Nanobody designs against a Rhodobacterales globin

The target was a globin from Rhodobacterales bacteria, possibly one domain of a larger protein. The site was a mostly helical surface that mixed exposed aromatic and aliphatic side chains with acidic ones.

Target sequence: MSITEHELRMVQACLDRLRDDFDTRSMYFYDALFTRAPHLKSMFRDDLAGQGMKFMSTLDTIVLKLDNEDALASRYKGLGDMHATIGVEAADFQPMEEALIDTMRDALGDDFTPELETAWRKAYAIVSENMIRRGGMTR

Starting nanobody: EVQLVESGGGLVQTGGSLRLSCTASGSTFSKNPFGWYRQVPGTQYELVAGILPAGIAFYEDSVKGRFTISRDNAKNTLYLQMNSLKPEDTGMYYCAGPPPGGSAKSWGQGTQVTVSS

In silico complex, binder last:
Amino acid sequence: MSITEHELRMVQACLDRLRDDFDTRSMYFYDALFTRAPHLKSMFRDDLAGQGMKFMSTLDTIVLKLDNEDALASRYKGLGDMHATIGVEAADFQPMEEALIDTMRDALGDDFTPELETAWRKAYAIVSENMIRRGGMTR
Amino acid sequence: EVQLVESGGGLVQTGGSLRLSCTASGSTFSKNPFGWYRQVPGTQYELVAGILPAGIAFYEDSVKGRFTISRDNAKNTLYLQMNSLKPEDTGMYYCAGPPPGGSAKSWGQGTQVTVSS
Repeated sequence: MSITEHELRMVQACLDRLRDDFDTRSMYFYDALFTRAPHLKSMFRDDLAGQGMKFMSTLDTIVLKLDNEDALASRYKGLGDMHATIGVEAADFQPMEEALIDTMRDALGDDFTPELETAWRKAYAIVSENMIRRGGMTR
Repeated sequence: EVQLVESGGGLVQTGGSLRLSCTASGSTFSKNPFGWYRQVPGTQYELVAGILPAGIAFYEDSVKGRFTISRDNAKNTLYLQMNSLKPEDTGMYYCAGPPPGGSAKSWGQGTQVTVSS
């Protein structure tokens, strides 16, 4: 995985800018996800009732230390196992990636440049691959 | 374009209940997510509860179990049932849907909720 230091800082700055709106952006992420992948609605129902507004703050915590895989290992395992328990498969991370991109594009408008999109896709690939590898997900 | 009007606020004692209403005019209300937000003067607006078009609801931790968000698409109306109210719930309450991409939310006048000890 090859996210540059500059690209990582771009993603971190993006999250800093949006921090006061994280709960709203988490809600819009799930709206985008369920539009793209309706089959996921039932899998996430109990998780949304418990932790649905925490998606963006959880992502922010991970991105802060994204270049330190060892520091995040147990968190990746916990998140991966939770997704496997509710029935999420590795292939489902593709529509989740697109929903994240939708969310960032909507939030930033003209400031969502092609370079920032590339950085976000690289960051998400690191997160999703670690969750899949360290968790008990079915391919 | 959606215009939203909040109502139902008031003064209530700790432990009491209020039901807020938000009526939309001229829009695709049923196809959009909506939320109830609150502001204590001098602070940022915070999302208290949100609801997707499919009816899936989200809640801030401090209100879970006490507040219920709902929507009536036939009446273009969003509701917030607030039970077991605490003084910490005091604030101006606003409803809002998604702004145009990249735009800041436009807030209406809101409805005041005041919870006395």

All structures and outcomes described here were predicted by a structural model and, though plausible, have not been verified by measurement. Residues are numbered sequentially along each chain, not by an antibody scheme.

In the starting nanobody, Leu52, Ile56 and Phe58 of CDR2 covered a hydrophobic patch around target Tyr30, Phe34 and Leu48. Pro33 of CDR1 and Pro98 of CDR3 met target Tyr28, and the CDR3 backbone reached target Asp106. This design was the first reference, meaning the best design so far, on which each new one was built and against which it was judged. All mutations were in the binder.

The first design carried Pro33Phe/Leu52Thr. Pro33 had rested against target Tyr28 and Asp31, and Leu52 against target Tyr30, Asp31 and Phe34. It ranked far lower than the reference, and the nanobody could not be placed reliably. The smaller threonine may have given up hydrophobic packing that nothing replaced, although the effects of the two mutations could not be separated.

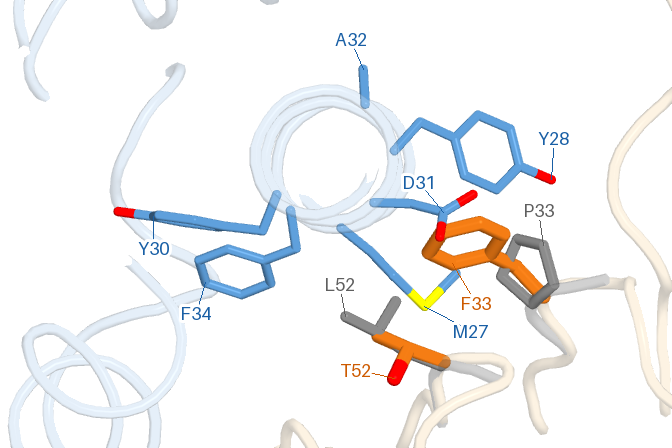
Pro33Phe/Leu52Thr laid onto the reference pose, with old side chains gray, new ones orange and target residues, including Tyr28, Asp31 and Phe34, blue. In every panel, a dashed line is a polar contact in that particular model; the description keeps to bonds found in a majority of the models.

Ala54Leu/Ile56Leu/Pro98Phe altered CDR2 and CDR3. Ala54 had only grazed target Lys41, Ile56 had lain against target Phe34 and Leu48, and Pro98 against target Tyr28. Predicted affinity decreased sharply, and there was no trustworthy pose to inspect. One possibility is that new leucines beside the existing Leu52 crowded CDR2.

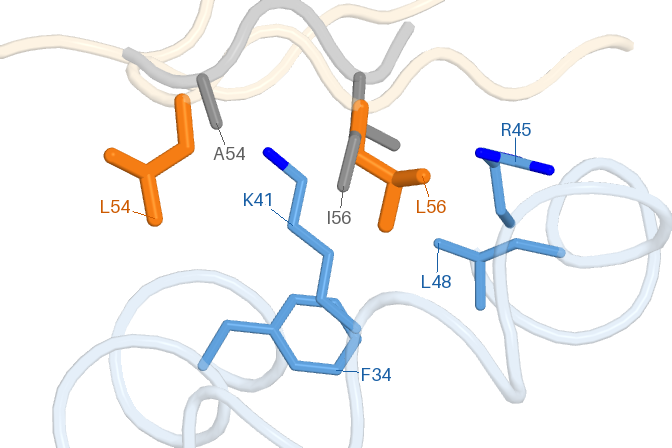
Ile56Leu and Ala54Leu near target Phe34, Lys41, Arg45 and Leu48.

Pro33Phe/Leu52Thr/Ile56Leu combined the first pair, at positions facing target Tyr28 and Asp31, with replacement of the isoleucine on target Phe34 and Leu48. The modelled interaction got weaker. Phe33 met target Thr24, Met27 and Tyr28, Thr52 hydrogen-bonded to target Asp31, and Leu56 added target Tyr30. However, the pose shifted, and binder Tyr37 and Lys64 lost their hydrogen bonds to target Thr24 and Gly50. The local gains apparently did not offset the change in overall fit.

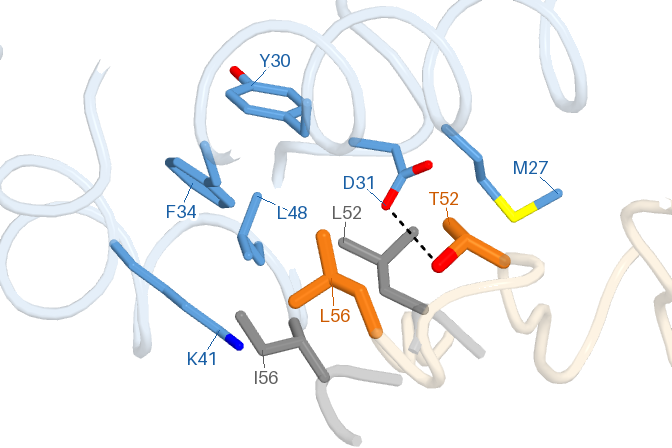
Ile56Leu and Leu52Thr with target Met27, Tyr30, Asp31 and Phe34.

Pro33Phe/Pro98Phe put aromatic rings in place of the prolines that had touched target Tyr28. The pair was predicted to be tolerated, ranking about level with the start, which remained the reference. Phe33 lay on target Met27, Tyr28 and Asp31, and Phe98 on target Thr24 and Met27. Binder Tyr37 moved its hydrogen bond from target Thr24 to Asp23, which also formed a salt bridge with binder Lys105. Losses elsewhere, including the contact of Ile56 with target Leu48, may have cancelled the added packing.

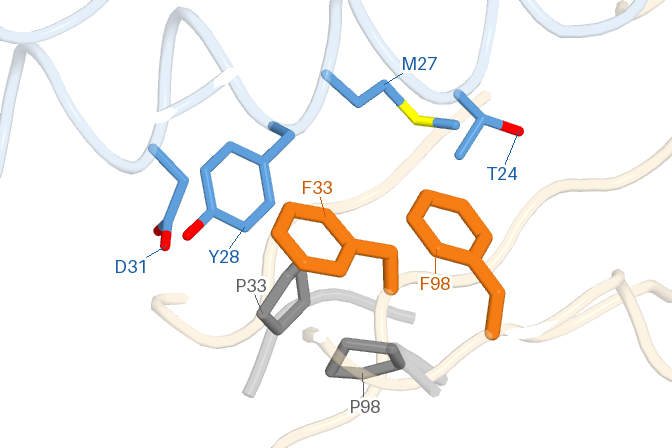
Pro33Phe/Pro98Phe with target Thr24, Met27, Tyr28 and Asp31.

Gly97Pro/Gly101Tyr replaced CDR3 glycines that had brushed target Tyr28 and Asp106, respectively. This design ranked lower. Tyr101 spread over the target from Asp106 to Gly109, but Pro97 made no lasting contact and binder Pro33 came off target Tyr28. Glycine permits backbone shapes that other residues resist, so the loop may have been distorted.

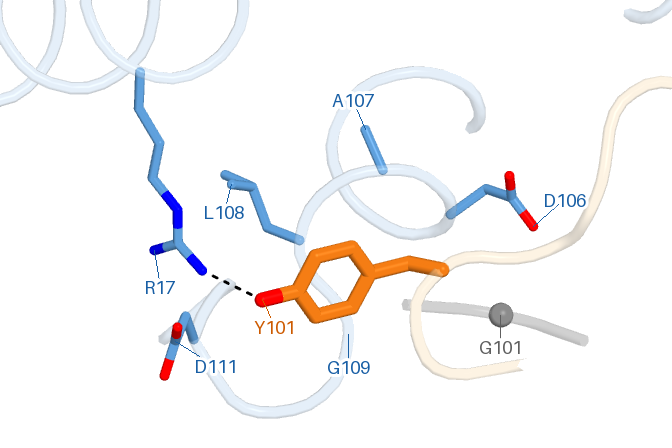
Gly101Tyr beside target Asp106, Ala107, Leu108 and Gly109.

Pro33Phe/Leu52Thr/Ala54Leu/Pro98Phe regrouped earlier mutations. It replaced the prolines on target Tyr28, the leucine on target Tyr30, Asp31 and Phe34, and the alanine near target Lys41. Predicted affinity increased, and this design became the reference.

Phe33, Thr52 and Phe98 all contacted target Met27. Target Asp31 took hydrogen bonds from Thr52 and the backbone of Leu54, which also covered target Phe34, while the backbone of binder Gly101 bonded to target Asp106. Threonine probably suited the carboxylate better than leucine had, with Leu54 taking over the hydrophobic role. The phenylalanines alone had been neutral and Pro33Phe/Leu52Thr had ranked far lower, so the gain seemed to depend on the combination.

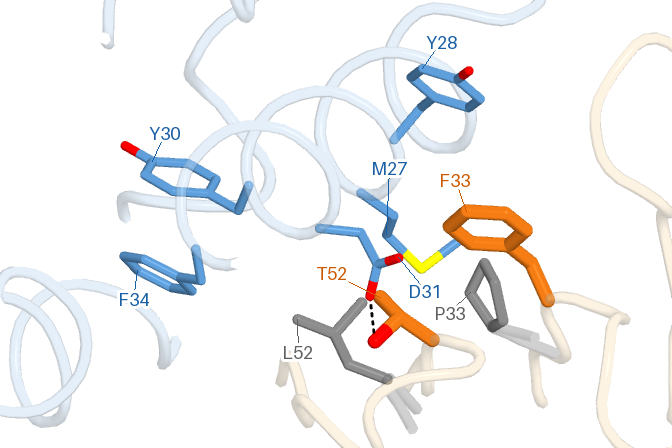
Leu52Thr and Pro33Phe with target Met27, Tyr28, Tyr30, Asp31 and Phe34.

Ile56Leu/Gly102Ser was made on this new reference, where Ile56 contacted target Phe34 and Gly102 skimmed target Arg25. The ranking was essentially unchanged, and the pair was not kept. Leu56 reached target Tyr30 and Lys41 as well as Phe34, while Ser102 stayed at the fringe. Binder Phe98 lost target Met27, which perhaps balanced the broader CDR2 contact.

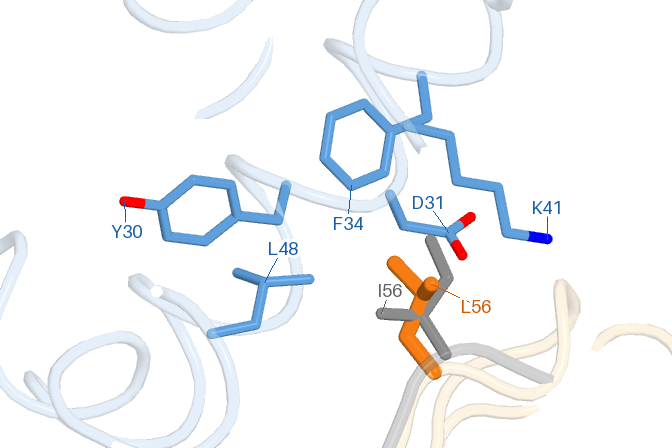
Ile56Leu among target Tyr30, Phe34, Lys41 and Leu48.

Next came Phe33Tyr/Leu54Ala/Tyr59Asp/Ser103Glu. Phe33 had sat on target Met27, Tyr28 and Asp31, and Leu54 on target Asp31 and Phe34. Tyr59 had lightly touched the target around Ala49, and Ser103 had no regular partner. The set was expected to hurt. Tyr33 gained a hydrogen bond to target Asp31, but Ala54 lost both the backbone bond and the packing, and neither new acidic residue engaged the target firmly. Shortening Leu54 was a plausible cause, though extra negative charge near an acidic site may have contributed.

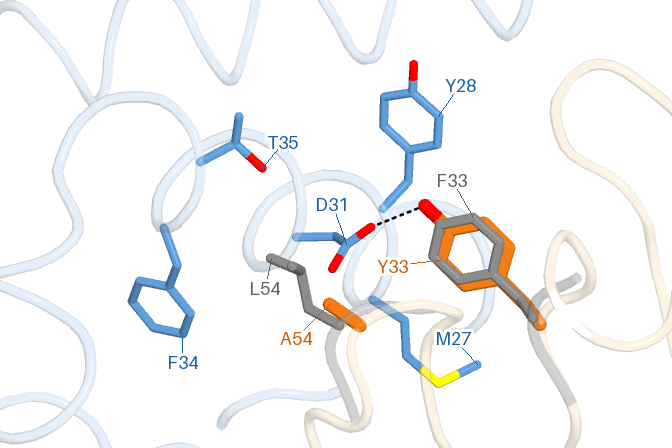
Phe33Tyr and Leu54Ala with target Met27, Tyr28, Asp31 and Phe34.

Ile56Leu/Ala57Ile/Ala104Arg changed the isoleucine on target Phe34, an alanine in faint contact with target Leu48, and a CDR3 alanine with no stable contact. The design ranked higher, and all three mutations were carried forward. Leu56 again lay against target Tyr30, Phe34 and Lys41, while neither Ile57 nor Arg104 held on to the target. Because the same Leu56 contacts had appeared in a neutral design, they did not explain the gain by themselves. Effects on loop shape or overall charge were possible.

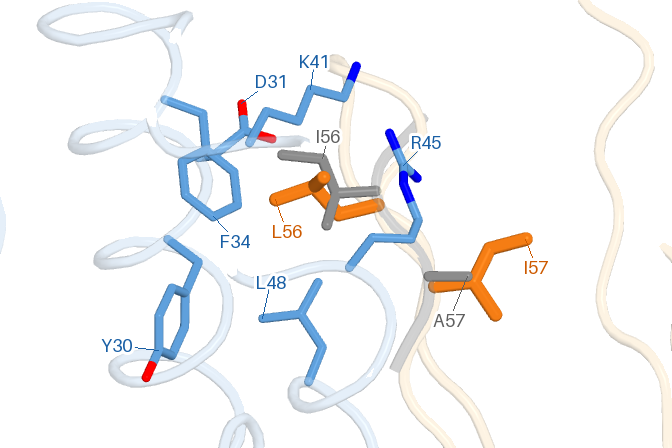
Ile56Leu and Ala57Ile near target Tyr30, Phe34, Lys41 and Leu48.

Leu54Glu/Leu56Trp/Pro100Ser replaced the leucines that shared target Phe34, along with a proline at the edge of target Tyr28 and Asp106. The modelled interaction got much weaker. Glu54 kept the backbone bond to target Asp31 and formed a salt bridge with target Lys41, but no longer covered Phe34. Trp56 met target Phe34, Phe44 and Leu48, and binder Phe58 lost its own contact with Leu48. The salt bridge was probably a poor trade for hydrophobic packing, and the large indole may have disturbed its neighbour.

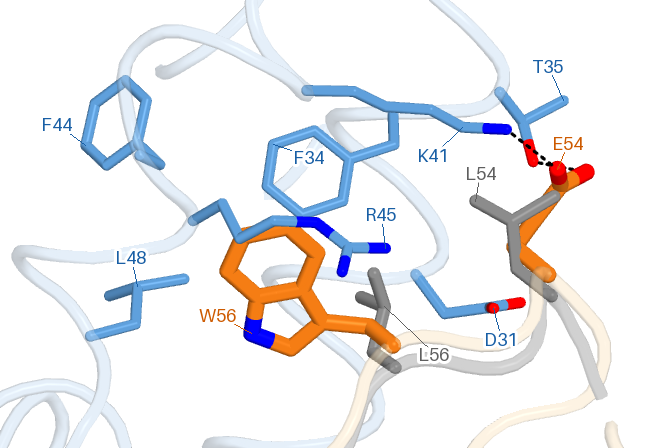
Leu56Trp and Leu54Glu with target Asp31, Phe34, Lys41, Phe44 and Leu48.

Pro99Leu/Gly102Ser lay within CDR3, where Pro99 had made no persistent contact and Gly102 only a glancing one with target Asp106. The pair was predicted to be advantageous, and the design became the reference. Neither new residue engaged the target steadily, but binder Phe98 gained target Arg25 and binder Pro100 settled onto target Tyr28. The benefit was probably indirect, through a loop conformation that presented these neighbours better.

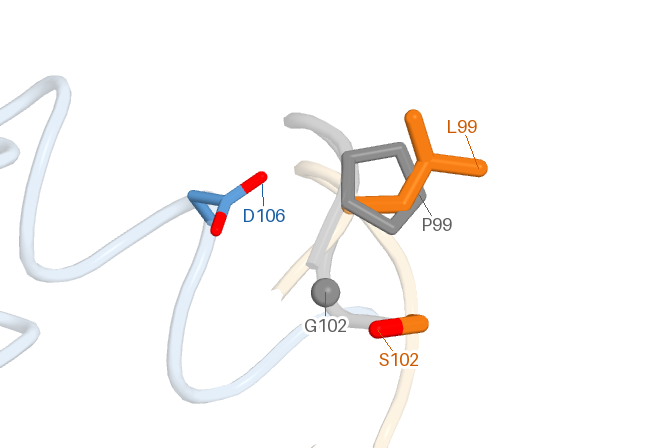
Gly102Ser and Pro99Leu shown with target Asp106.

In Gly50Val/Tyr59Thr/Pro100Arg, the glycine had just reached target Met27, the tyrosine had grazed target Ala49 and Met53, and the proline had rested on target Tyr28. Predicted affinity decreased by a wide margin. Val50 pressed against target Met27, Thr59 lost contact, and Arg100 kept target Tyr28 while forming a salt bridge with Asp106. Meanwhile, binder Tyr37 and Leu47 lost their packing against target Asp23, and Phe98 lost target Arg25. Added bulk at position 50 or 100 may have levered the framework away.

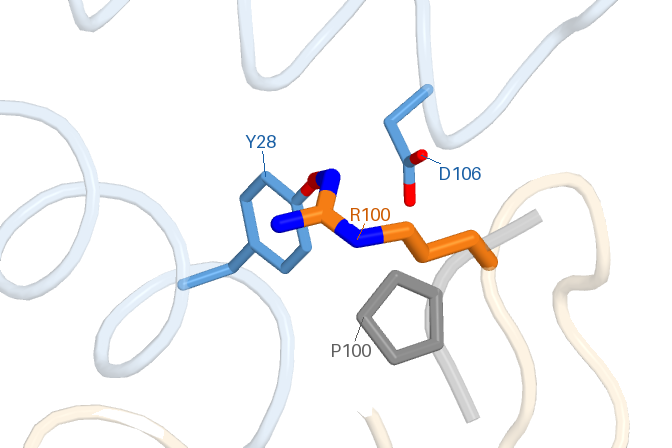
Pro100Arg with target Tyr28 and Asp106.

Thr52Asn/Phe98Leu/Pro100Tyr exchanged the threonine bonded to target Asp31, the ring on target Thr24 and Arg25, and the proline on target Tyr28. The combination was predicted to be severely damaging, and no dependable pose emerged. Asparagine may not have reproduced the geometry of threonine, but either CDR3 mutation could equally have been responsible.

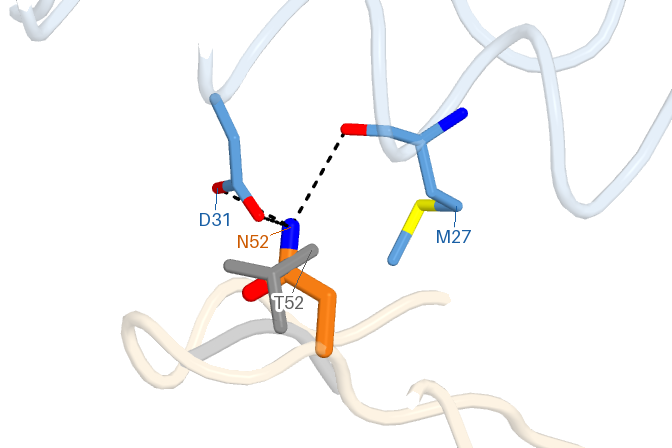
Thr52Asn beside target Met27 and Asp31.

Gly50Asp/Ile51Thr/Leu54Ile/Leu56Met was confined to CDR2. Gly50 and Ile51 had made marginal contact with target Met27, while the leucines together had covered target Tyr30, Asp31, Phe34 and Lys41. This design ranked far below the reference, with a placement too uncertain for contacts to be read. A carboxylate in the tight space near target Met27 could have been costly, although no design tested it alone.

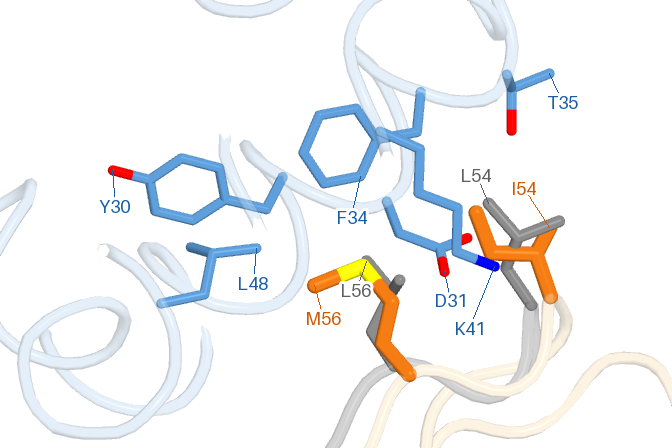
Leu56Met and Leu54Ile with target Tyr30, Asp31, Phe34 and Lys41.

Leu56Tyr/Phe58Met/Pro100Ala/Gly101Gln followed. Leu56 had contacted target Tyr30, Phe34 and Lys41, and Phe58 had nestled among target Met27, Tyr30, Leu48, Gly52 and Met53. Pro100 and Gly101 had held target Tyr28 and Asp106, respectively. The modelled interaction weakened. Tyr56 exchanged target Lys41 for Phe44, bonding to its backbone, and Met58 fell short of target Tyr30 and Leu48. Ala100 and Gln101 preserved the old contacts, although binder Phe98 lost target Arg25. Removing the ring at position 58 was a likely contributor.

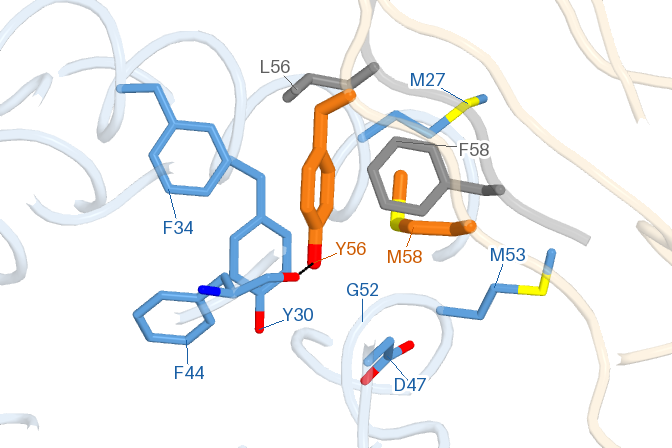
Phe58Met and Leu56Tyr with target Met27, Tyr30, Phe34, Phe44 and Met53.

Phe33Glu/Leu56Phe replaced the ring on target Met27, Tyr28 and Asp31, and the leucine on target Tyr30, Phe34 and Lys41. These mutations were expected to hurt badly, and the model found no convincing pose. Glutamate would have put a negative charge beside target Asp31 while removing aromatic packing, and phenylalanine may have been too bulky at position 56.

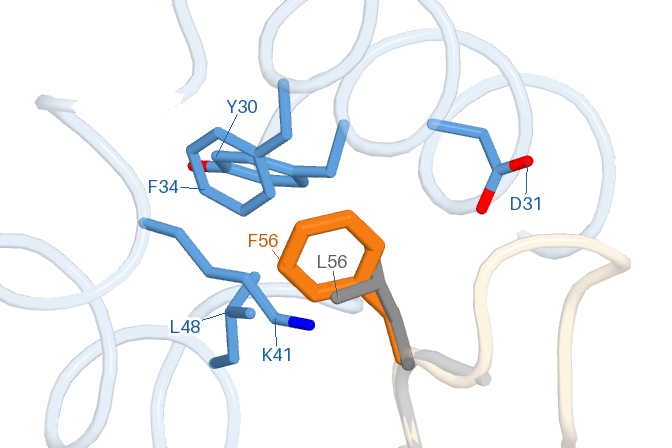
Leu56Phe laid onto the reference pose, with target Tyr30, Phe34, Lys41 and Leu48.

The best design overall was the one that added Pro99Leu/Gly102Ser. It ranked far higher than the start, had a confidently predicted interface, and carried Pro33Phe/Leu52Thr/Ala54Leu/Ile56Leu/Ala57Ile/Pro98Phe/Pro99Leu/Gly102Ser/Ala104Arg.

Final nanobody: EVQLVESGGGLVQTGGSLRLSCTASGSTFSKNFFGWYRQVPGTQYELVAGITPLGLIFYEDSVKGRFTISRDNAKNTLYLQMNSLKPEDTGMYYCAGFLPGSSRKSWGQGTQVTVSS

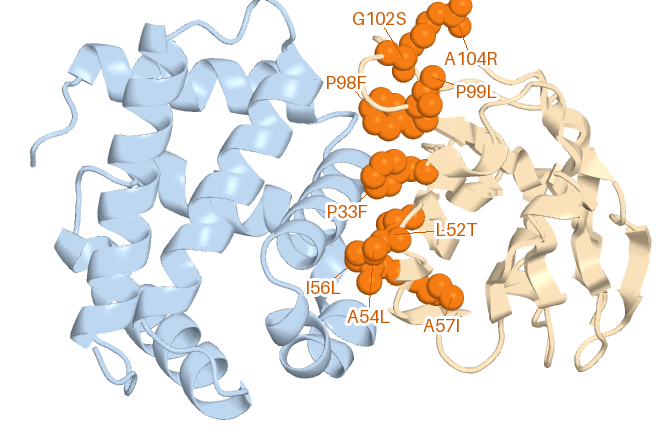
The whole final complex, with the target pale blue, the binder pale orange and the side chains that differ from the start as orange spheres.

The predictions favored a hydrophobic binder face with polar partners for the target's aspartates. Aromatic rings carried much of it: Phe33 on target Met27 and Tyr28, Phe58 among target Met27, Tyr30, Leu48 and Met53, and Phe98 on target Thr24 and Arg25. A small hydrogen-bond donor, Thr52, suited target Asp31 when accompanied by Leu54 and the new phenylalanines, and leucines at binder positions 54 and 56 suited target Phe34. Around this core, binder Tyr37 and Leu47 met target Asp23, Lys64 met target Ala49, Pro100 lay on target Tyr28, the Gly101 backbone bonded to target Asp106, and Lys105 paired with target Asp21.

The predictions disfavored designs with acidic residues at binder positions 33, 50 or 54, aromatics at 56, or replacements for Gly50, Phe58 or Gly97, although each of these was seen only alongside other mutations. New salt bridges at the rim did not rescue designs that lost packing. The favored designs kept the hydrophobic face covered and changed neighbouring residues together, including loop positions with no steady hold on the target.